Client: The target is a response regulator from Marinicauda: MPRSRPTVLVVEDDAIIALDMKSMLEQCGCVVMGPASSIERALTLLESETPDAGVLDINLREERIWPVARALHERGTPFVLASGYSRVEVDPAFQSAPLLSKPVLISDIRRGLARIGILKDGG

The starting nanobody, numbered sequentially like the target, is: QVQLVESGGGLVQAGGSLRLSCAASGSISIIKAMGWYRQAPGKQRDFLAVILSDGRTGYADSVKGRFTISRDNAKNTAYLQMNSLKVEDTAVYYCAASSRSTLDFDYWGQGTQVTVSS

Structure prediction before any mutation:
């Protein structure tokens, strides 16, 4: 049974990956904010509401996720990062965030959210 | 500058099937994603399914296994095959399209009514 339903911002520009992430998060008992397909869209959502956590794709076509990561960090909102690249540079300010390798499985989501305190460890 | 026209809606008994069509015209070469949404009276618009120009598909959990999206690229037409229909599927169904492979859709059709009777 899900406890209080944490709200999780998803930033992912691929429609199918975004839907897969949304489905996995909902199966974990979360409410999904977004998914947002760009930094601009994600920051606009953050103007209205602060989520309990983020799941952030590092590379968004022409851009890197760091403005969104910074916005969450400044609010004290924890997040996990996702990347499809074997060698990815994580901004030094955010190297403590869990990094998930794409394709992301529901077990990766559970572990990542547990690491940041959103879900109980054991999923 | 993309126009979307839905068709195939109507009245069907619970347990039945319908196939919706969405024909795209205009600047169709820019379309990277086509999708379906629905809106019941008094409810928010709900995502149902998406198909990308590379053939990948995605579904809302609420319709997985019952609905199938497909696309005929030569006709620039997306289809939503809806099986095992329930009264709760009663809604206006909207086609959407995007110039990117994202869920941020740029173009919308006028909608087609689907009514599922018990």
């Amino acid at each position: 049974m899900p406890r209080s339903r944490p709200t999780v911002l998803v930033v992912e520009d691929d429609a199918i990956i975004a839907l897969d992430m949304k489905s996995m998060l909902e199966q974990c008992g979360c409410v999904v904010m977004g998914p947002a397909s760009s930094i601009e869209r994600a920051l606009t959502l953050l103007e209205s509401e602060t989520p309990d956590a983020g799941v952030l794709d590092i590379n968004l076509r022409e851009e890197r996720i760091w403005p969104v990561a910074r916005a969450l960090h400044e609010r004290g909102t924890p997040f996990v990062l996702a990347s499809g690249y074997s060698r990815v540079e994580v901004d030094p300010a955010f190297q403590s965030a869990p990094l998930l390798s794409k394709p992301v499985l529901i077990s990766d989501i559970r572990r990542g959210l547990a690491r940041i305190g959103i879900l109980k460890d054991g999923g | 500058q993309v126009q979307l026209v839905e068709s195939g809606g109507g009245l069907v008994q619970a347990g039945g099937s319908l196939r919706l069509s969405c024909a795209a015209s205009g600047s169709i070469s820019i379309i990277k994603a086509m999708g379906w949404y629905r809106q019941a009276p008094g409810k928010q618009r709900d995502f149902l399914a998406v198909i990308l120009s590379d053939g990948r598909t995605g579904y809302a959990d609420s319709v997985k296994g019952r609905f199938t999206i497909s696309r005929d690229n030569a006709k620039n037409t997306a289809y939503l095959q809806m099986n095992s229909l329930k009264v709760e599927d009663t809604a206006v169904y909207y086609c959407a399209a995007s110039s990117r492979s994202t869920l941020d859709f740029d173009y919308w059709g006028q909608g087609t009514q689907v009514t599922v009777s018990s």

Consultant: All structures and binding effects here are computed estimates that only experiments could confirm.

Client: What does L103G in CDR3 do?

Consultant: It is predicted to weaken binding greatly. Leu103 rests against the target's helical Ala15, Ala18 and Leu19. With glycine there is no reliable pose, probably because that hydrophobic patch loses its cover.

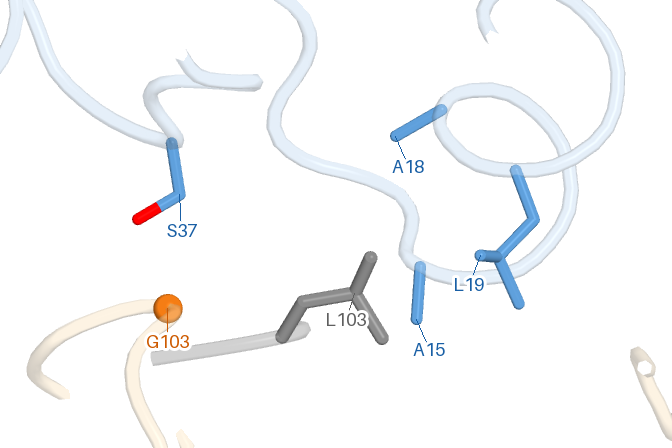
L103G on the earlier pose, with the old side chain gray, the new residue orange, and target Ala15, Ala18 and Leu19 blue. Throughout, dashed lines are the polar contacts of just the one model drawn; the text counts only contacts that most of the models share.

Client: And L103F?

Consultant: That is computed to be unfavorable. The binder's placement becomes uncertain. Phenylalanine is hydrophobic, but its rigid ring may fit the patch less well than leucine.

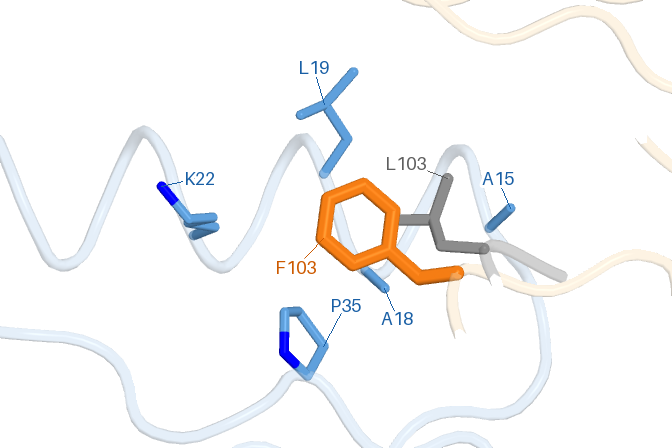
L103F beside target Ala15, Ala18 and Leu19.

Client: What about T102N+D104S?

Consultant: The modelled interface deteriorates sharply. Thr102 touches target Asp13 and Ser37, and Asp104 hydrogen-bonds to that serine. The variant has no dependable pose, and neither mutation can be blamed alone.

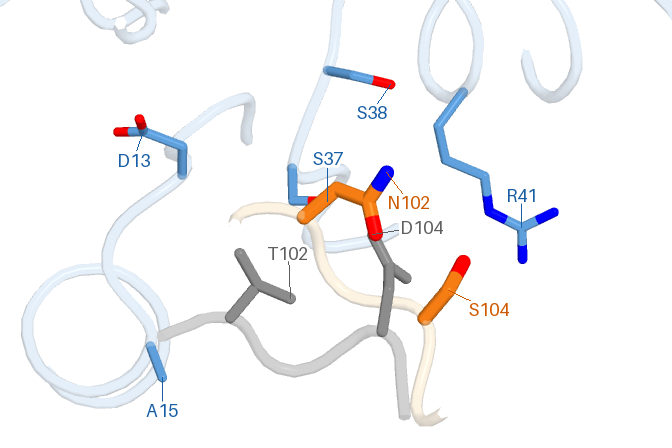
T102N+D104S on the earlier pose, near target Asp13, Ser37 and Arg41.

Client: How does L103M fare?

Consultant: The predicted effect is neutral, so leucine stays. Methionine keeps contact with target Ala15 and Leu19, though not Ala18. A flexible hydrophobic chain seems an adequate substitute.

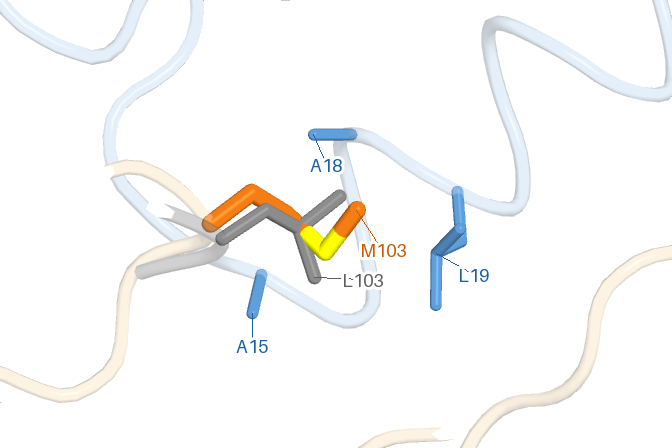
L103M beside target Ala15, Ala18 and Leu19.

Client: What about R100H, also in CDR3?

Consultant: It is predicted to strengthen binding, giving the best design so far. Arg100 lies against target Arg61, bringing positive charges together. Histidine, mostly uncharged, keeps the contact and probably relieves the repulsion.

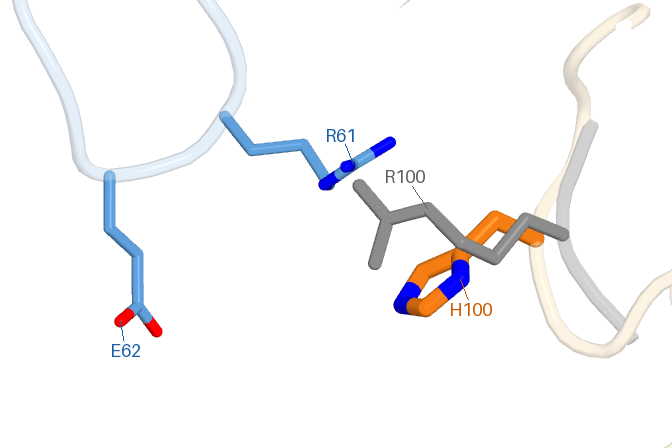
R100H beside target Arg61 and Glu62.

Client: With His100 in place, what does T102Q do?

Consultant: The predicted effect is strongly negative. Glutamine keeps threonine's contact with target Ser37 and adds a hydrogen bond, but the binder's Asp104 loses its packing against Ser37 and its bond to that residue's backbone. The longer side chain may displace a more valuable partner.

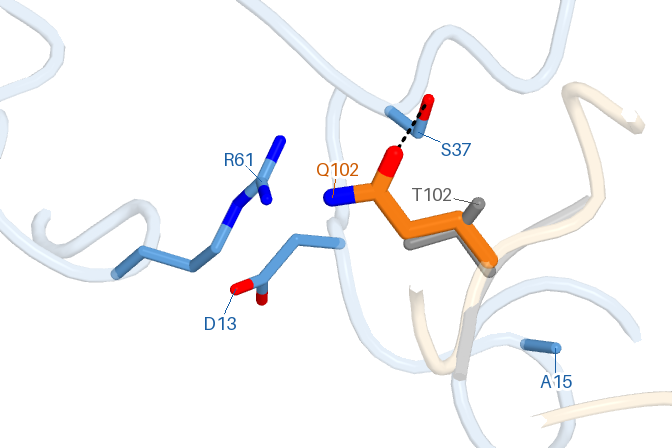
T102Q near target Asp13 and Ser37.

Client: And D104T?

Consultant: It is computed to be highly unfavorable. Asp104 hydrogen-bonds to both the backbone and side chain of target Ser37, whereas the variant cannot be placed reliably. Threonine's hydroxyl probably cannot reproduce the carboxylate's bonds.

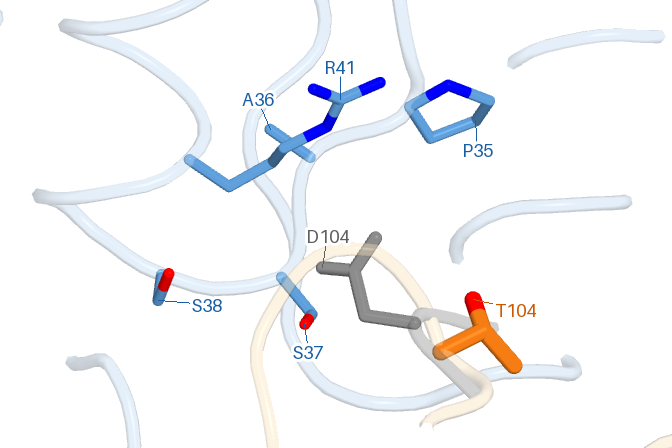
D104T on the earlier pose, near target Ser37 and Arg41.

Client: What happens with Y59A in CDR2?

Consultant: Predicted binding is essentially unchanged, and tyrosine stays. Both residues only graze target Leu19, suggesting that the ring contributes little.

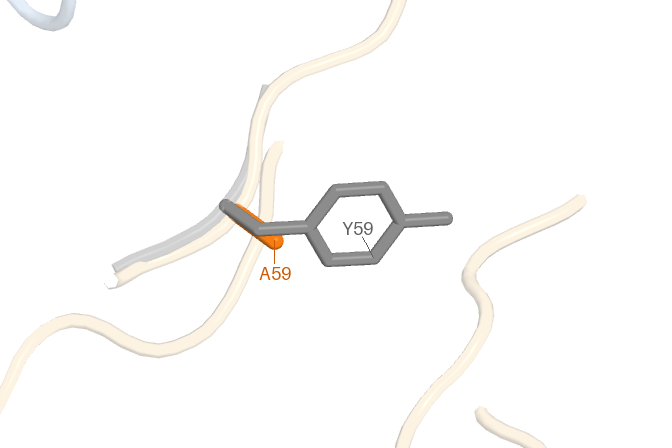
Y59A, with no target residue close enough to draw.

Client: And G58V next door?

Consultant: It is predicted to diminish binding greatly. Gly58 brushes target Ile16 and Leu19, and valine leaves the pose unresolved. Such light contacts don't explain the loss, though there may be no room for a branched side chain.

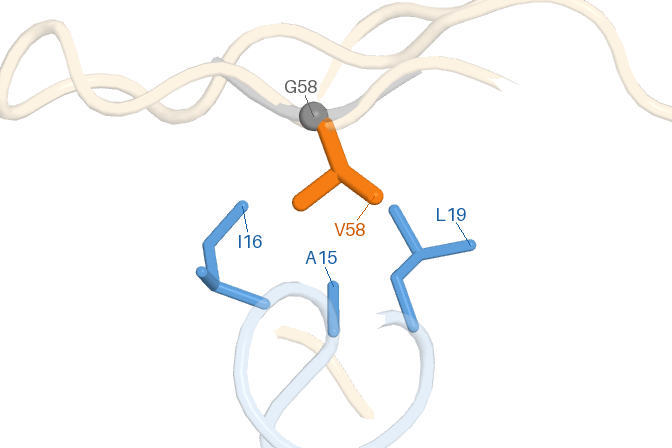
G58V on the earlier pose, near target Ile16 and Leu19.

Client: What about R56T+T102D?

Consultant: The modelled interface deteriorates severely. Arg56 in CDR2 forms a salt bridge with target Asp14 and leans on Ile16, while Thr102 meets target Ser37. No convincing pose remains. Removing a positive charge and adding a negative one near the target's Asp13 and Asp14 could both hurt, but the effects aren't separated.

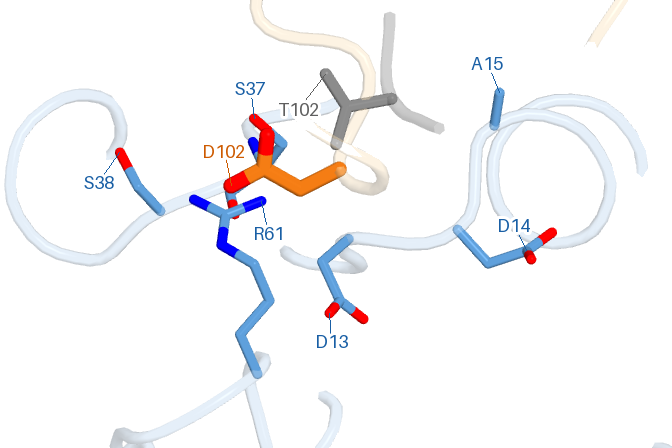
T102D on the earlier pose, near target Asp13, Asp14 and Ser37.

Client: How does L52G do?

Consultant: Its predicted effect is very negative. Leu52 in CDR2 sits against target Ile16. Glycine offers no side chain for that hydrophobic contact, which may be why no clear pose emerges.

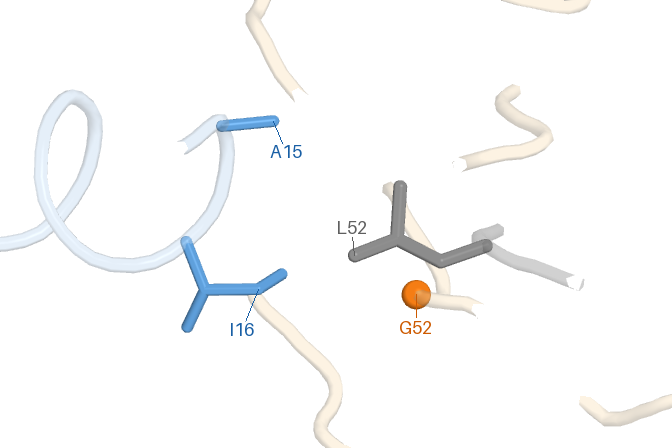
L52G beside target Ala15 and Ile16.

Client: And R56L?

Consultant: That is predicted to weaken binding substantially. The pose becomes uncertain. Leucine could in principle still meet target Ile16 but cannot form a salt bridge with Asp14, so arginine's charge and reach probably matter.

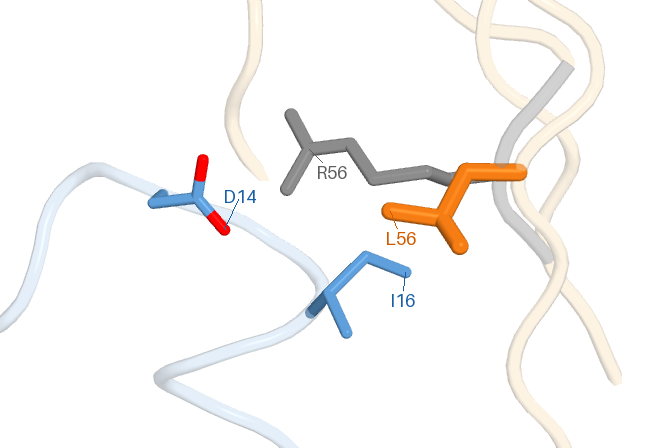
R56L on the earlier pose, near target Asp14 and Ile16.

Client: What about R56L+T102H?

Consultant: The pair is computed to be strongly unfavorable. It gives up the salt bridge to target Asp14, alters the residue touching target Ser37, and yields no trustworthy pose. Since R56L alone is so costly, this says little about histidine.

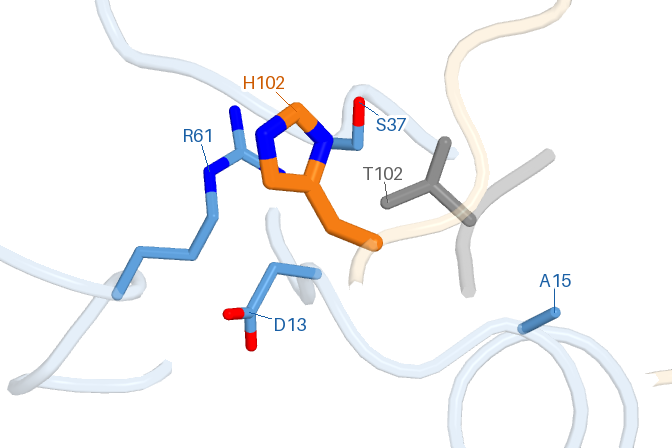
T102H on the earlier pose, near target Asp13 and Ser37.

Client: What does T102G do?

Consultant: The modelled interface improves, making this the best design so far. Threonine's contact with target Ser37 gives way to a backbone-to-backbone hydrogen bond with target Asp13, and the binder's Val50 now meets target Ala15. Glycine's small size and flexibility may let the loop settle closer.

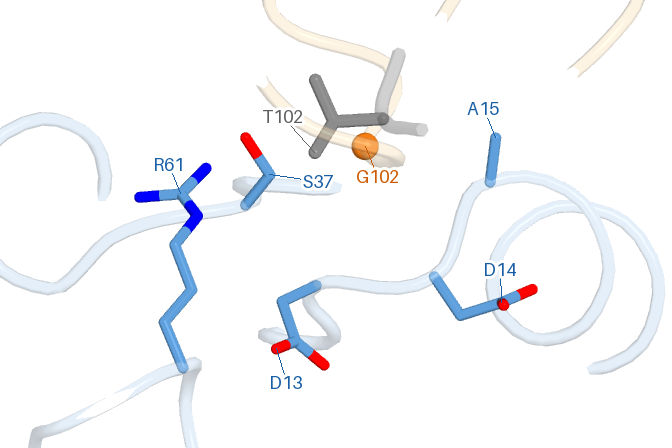
T102G near target Asp13, Ala15 and Ser37.

Client: Building on His100 and Gly102, what about Y59D+G102Q?

Consultant: It is predicted to diminish binding sharply. Tyr59 only skims target Leu19, whereas Gly102 bonds to target Asp13, and the variant has no settled pose. Glutamine is the likelier cause given T102Q, but aspartate may contribute.

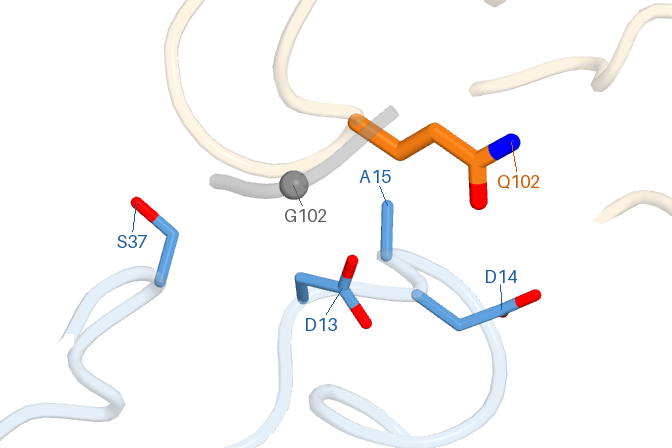
G102Q near target Asp13, Asp14 and Ser37.

Client: And S98G+S101I in CDR3?

Consultant: The predicted effect is positive, and both are kept. Ile101 retains serine's backbone hydrogen bond to target Ala15 and adds packing against Asp14. Position 98 has no steady target contact before or after. The extra packing may help, as may a change in loop shape from glycine, but neither mutation is isolated.

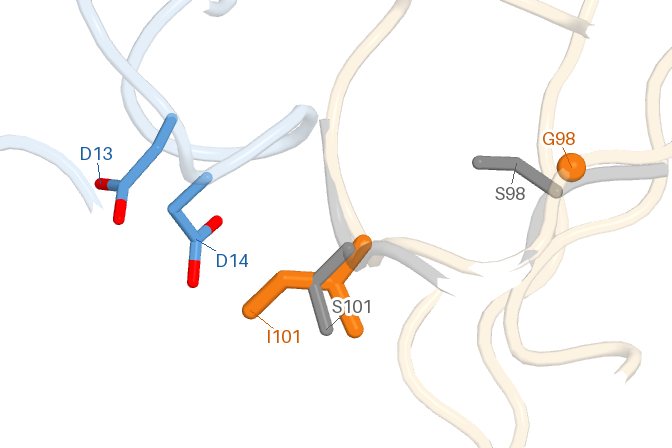
S98G+S101I with target Asp13 and Asp14.

Client: Which design is best overall?

Consultant: The one carrying S98G+R100H+S101I+T102G, whose modelled interface improves greatly on the start: QVQLVESGGGLVQAGGSLRLSCAASGSISIIKAMGWYRQAPGKQRDFLAVILSDGRTGYADSVKGRFTISRDNAKNTAYLQMNSLKVEDTAVYYCAAGSHIGLDFDYWGQGTQVTVSS

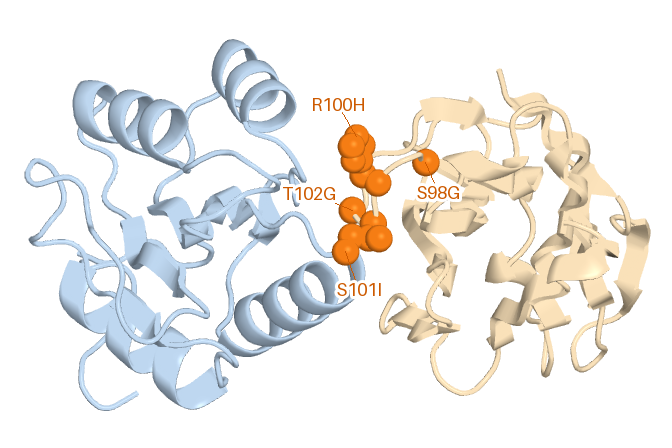
The final complex, with the target pale blue, the binder pale orange and the changed side chains as orange spheres.

Client: So what does this target want from a binder?

Consultant: The predictions favor hydrophobic cover for the target's Ala15, Ile16 and Leu19, supplied by the binder's Phe47, Val50, Leu52 and Leu103, with methionine tolerated at 103. Around that patch they favor complementary charges: Arg56 pairs with target Asp14, and Asp104 bonds to target Ser37 and, in the final design, forms a salt bridge with target Arg41. Opposite target Arg61, histidine suits position 100 better than arginine.

They also favor backbone hydrogen bonds from CDR3 to target Asp13 and Ala15, with glycine at 102 and with Ile101 accompanied by Gly98. The ring at binder position 59 appears dispensable. They argue against glycine at 52 or 103, phenylalanine at 103, valine at 58, glutamine at 102, and giving up the charged side chains at 56 and 104.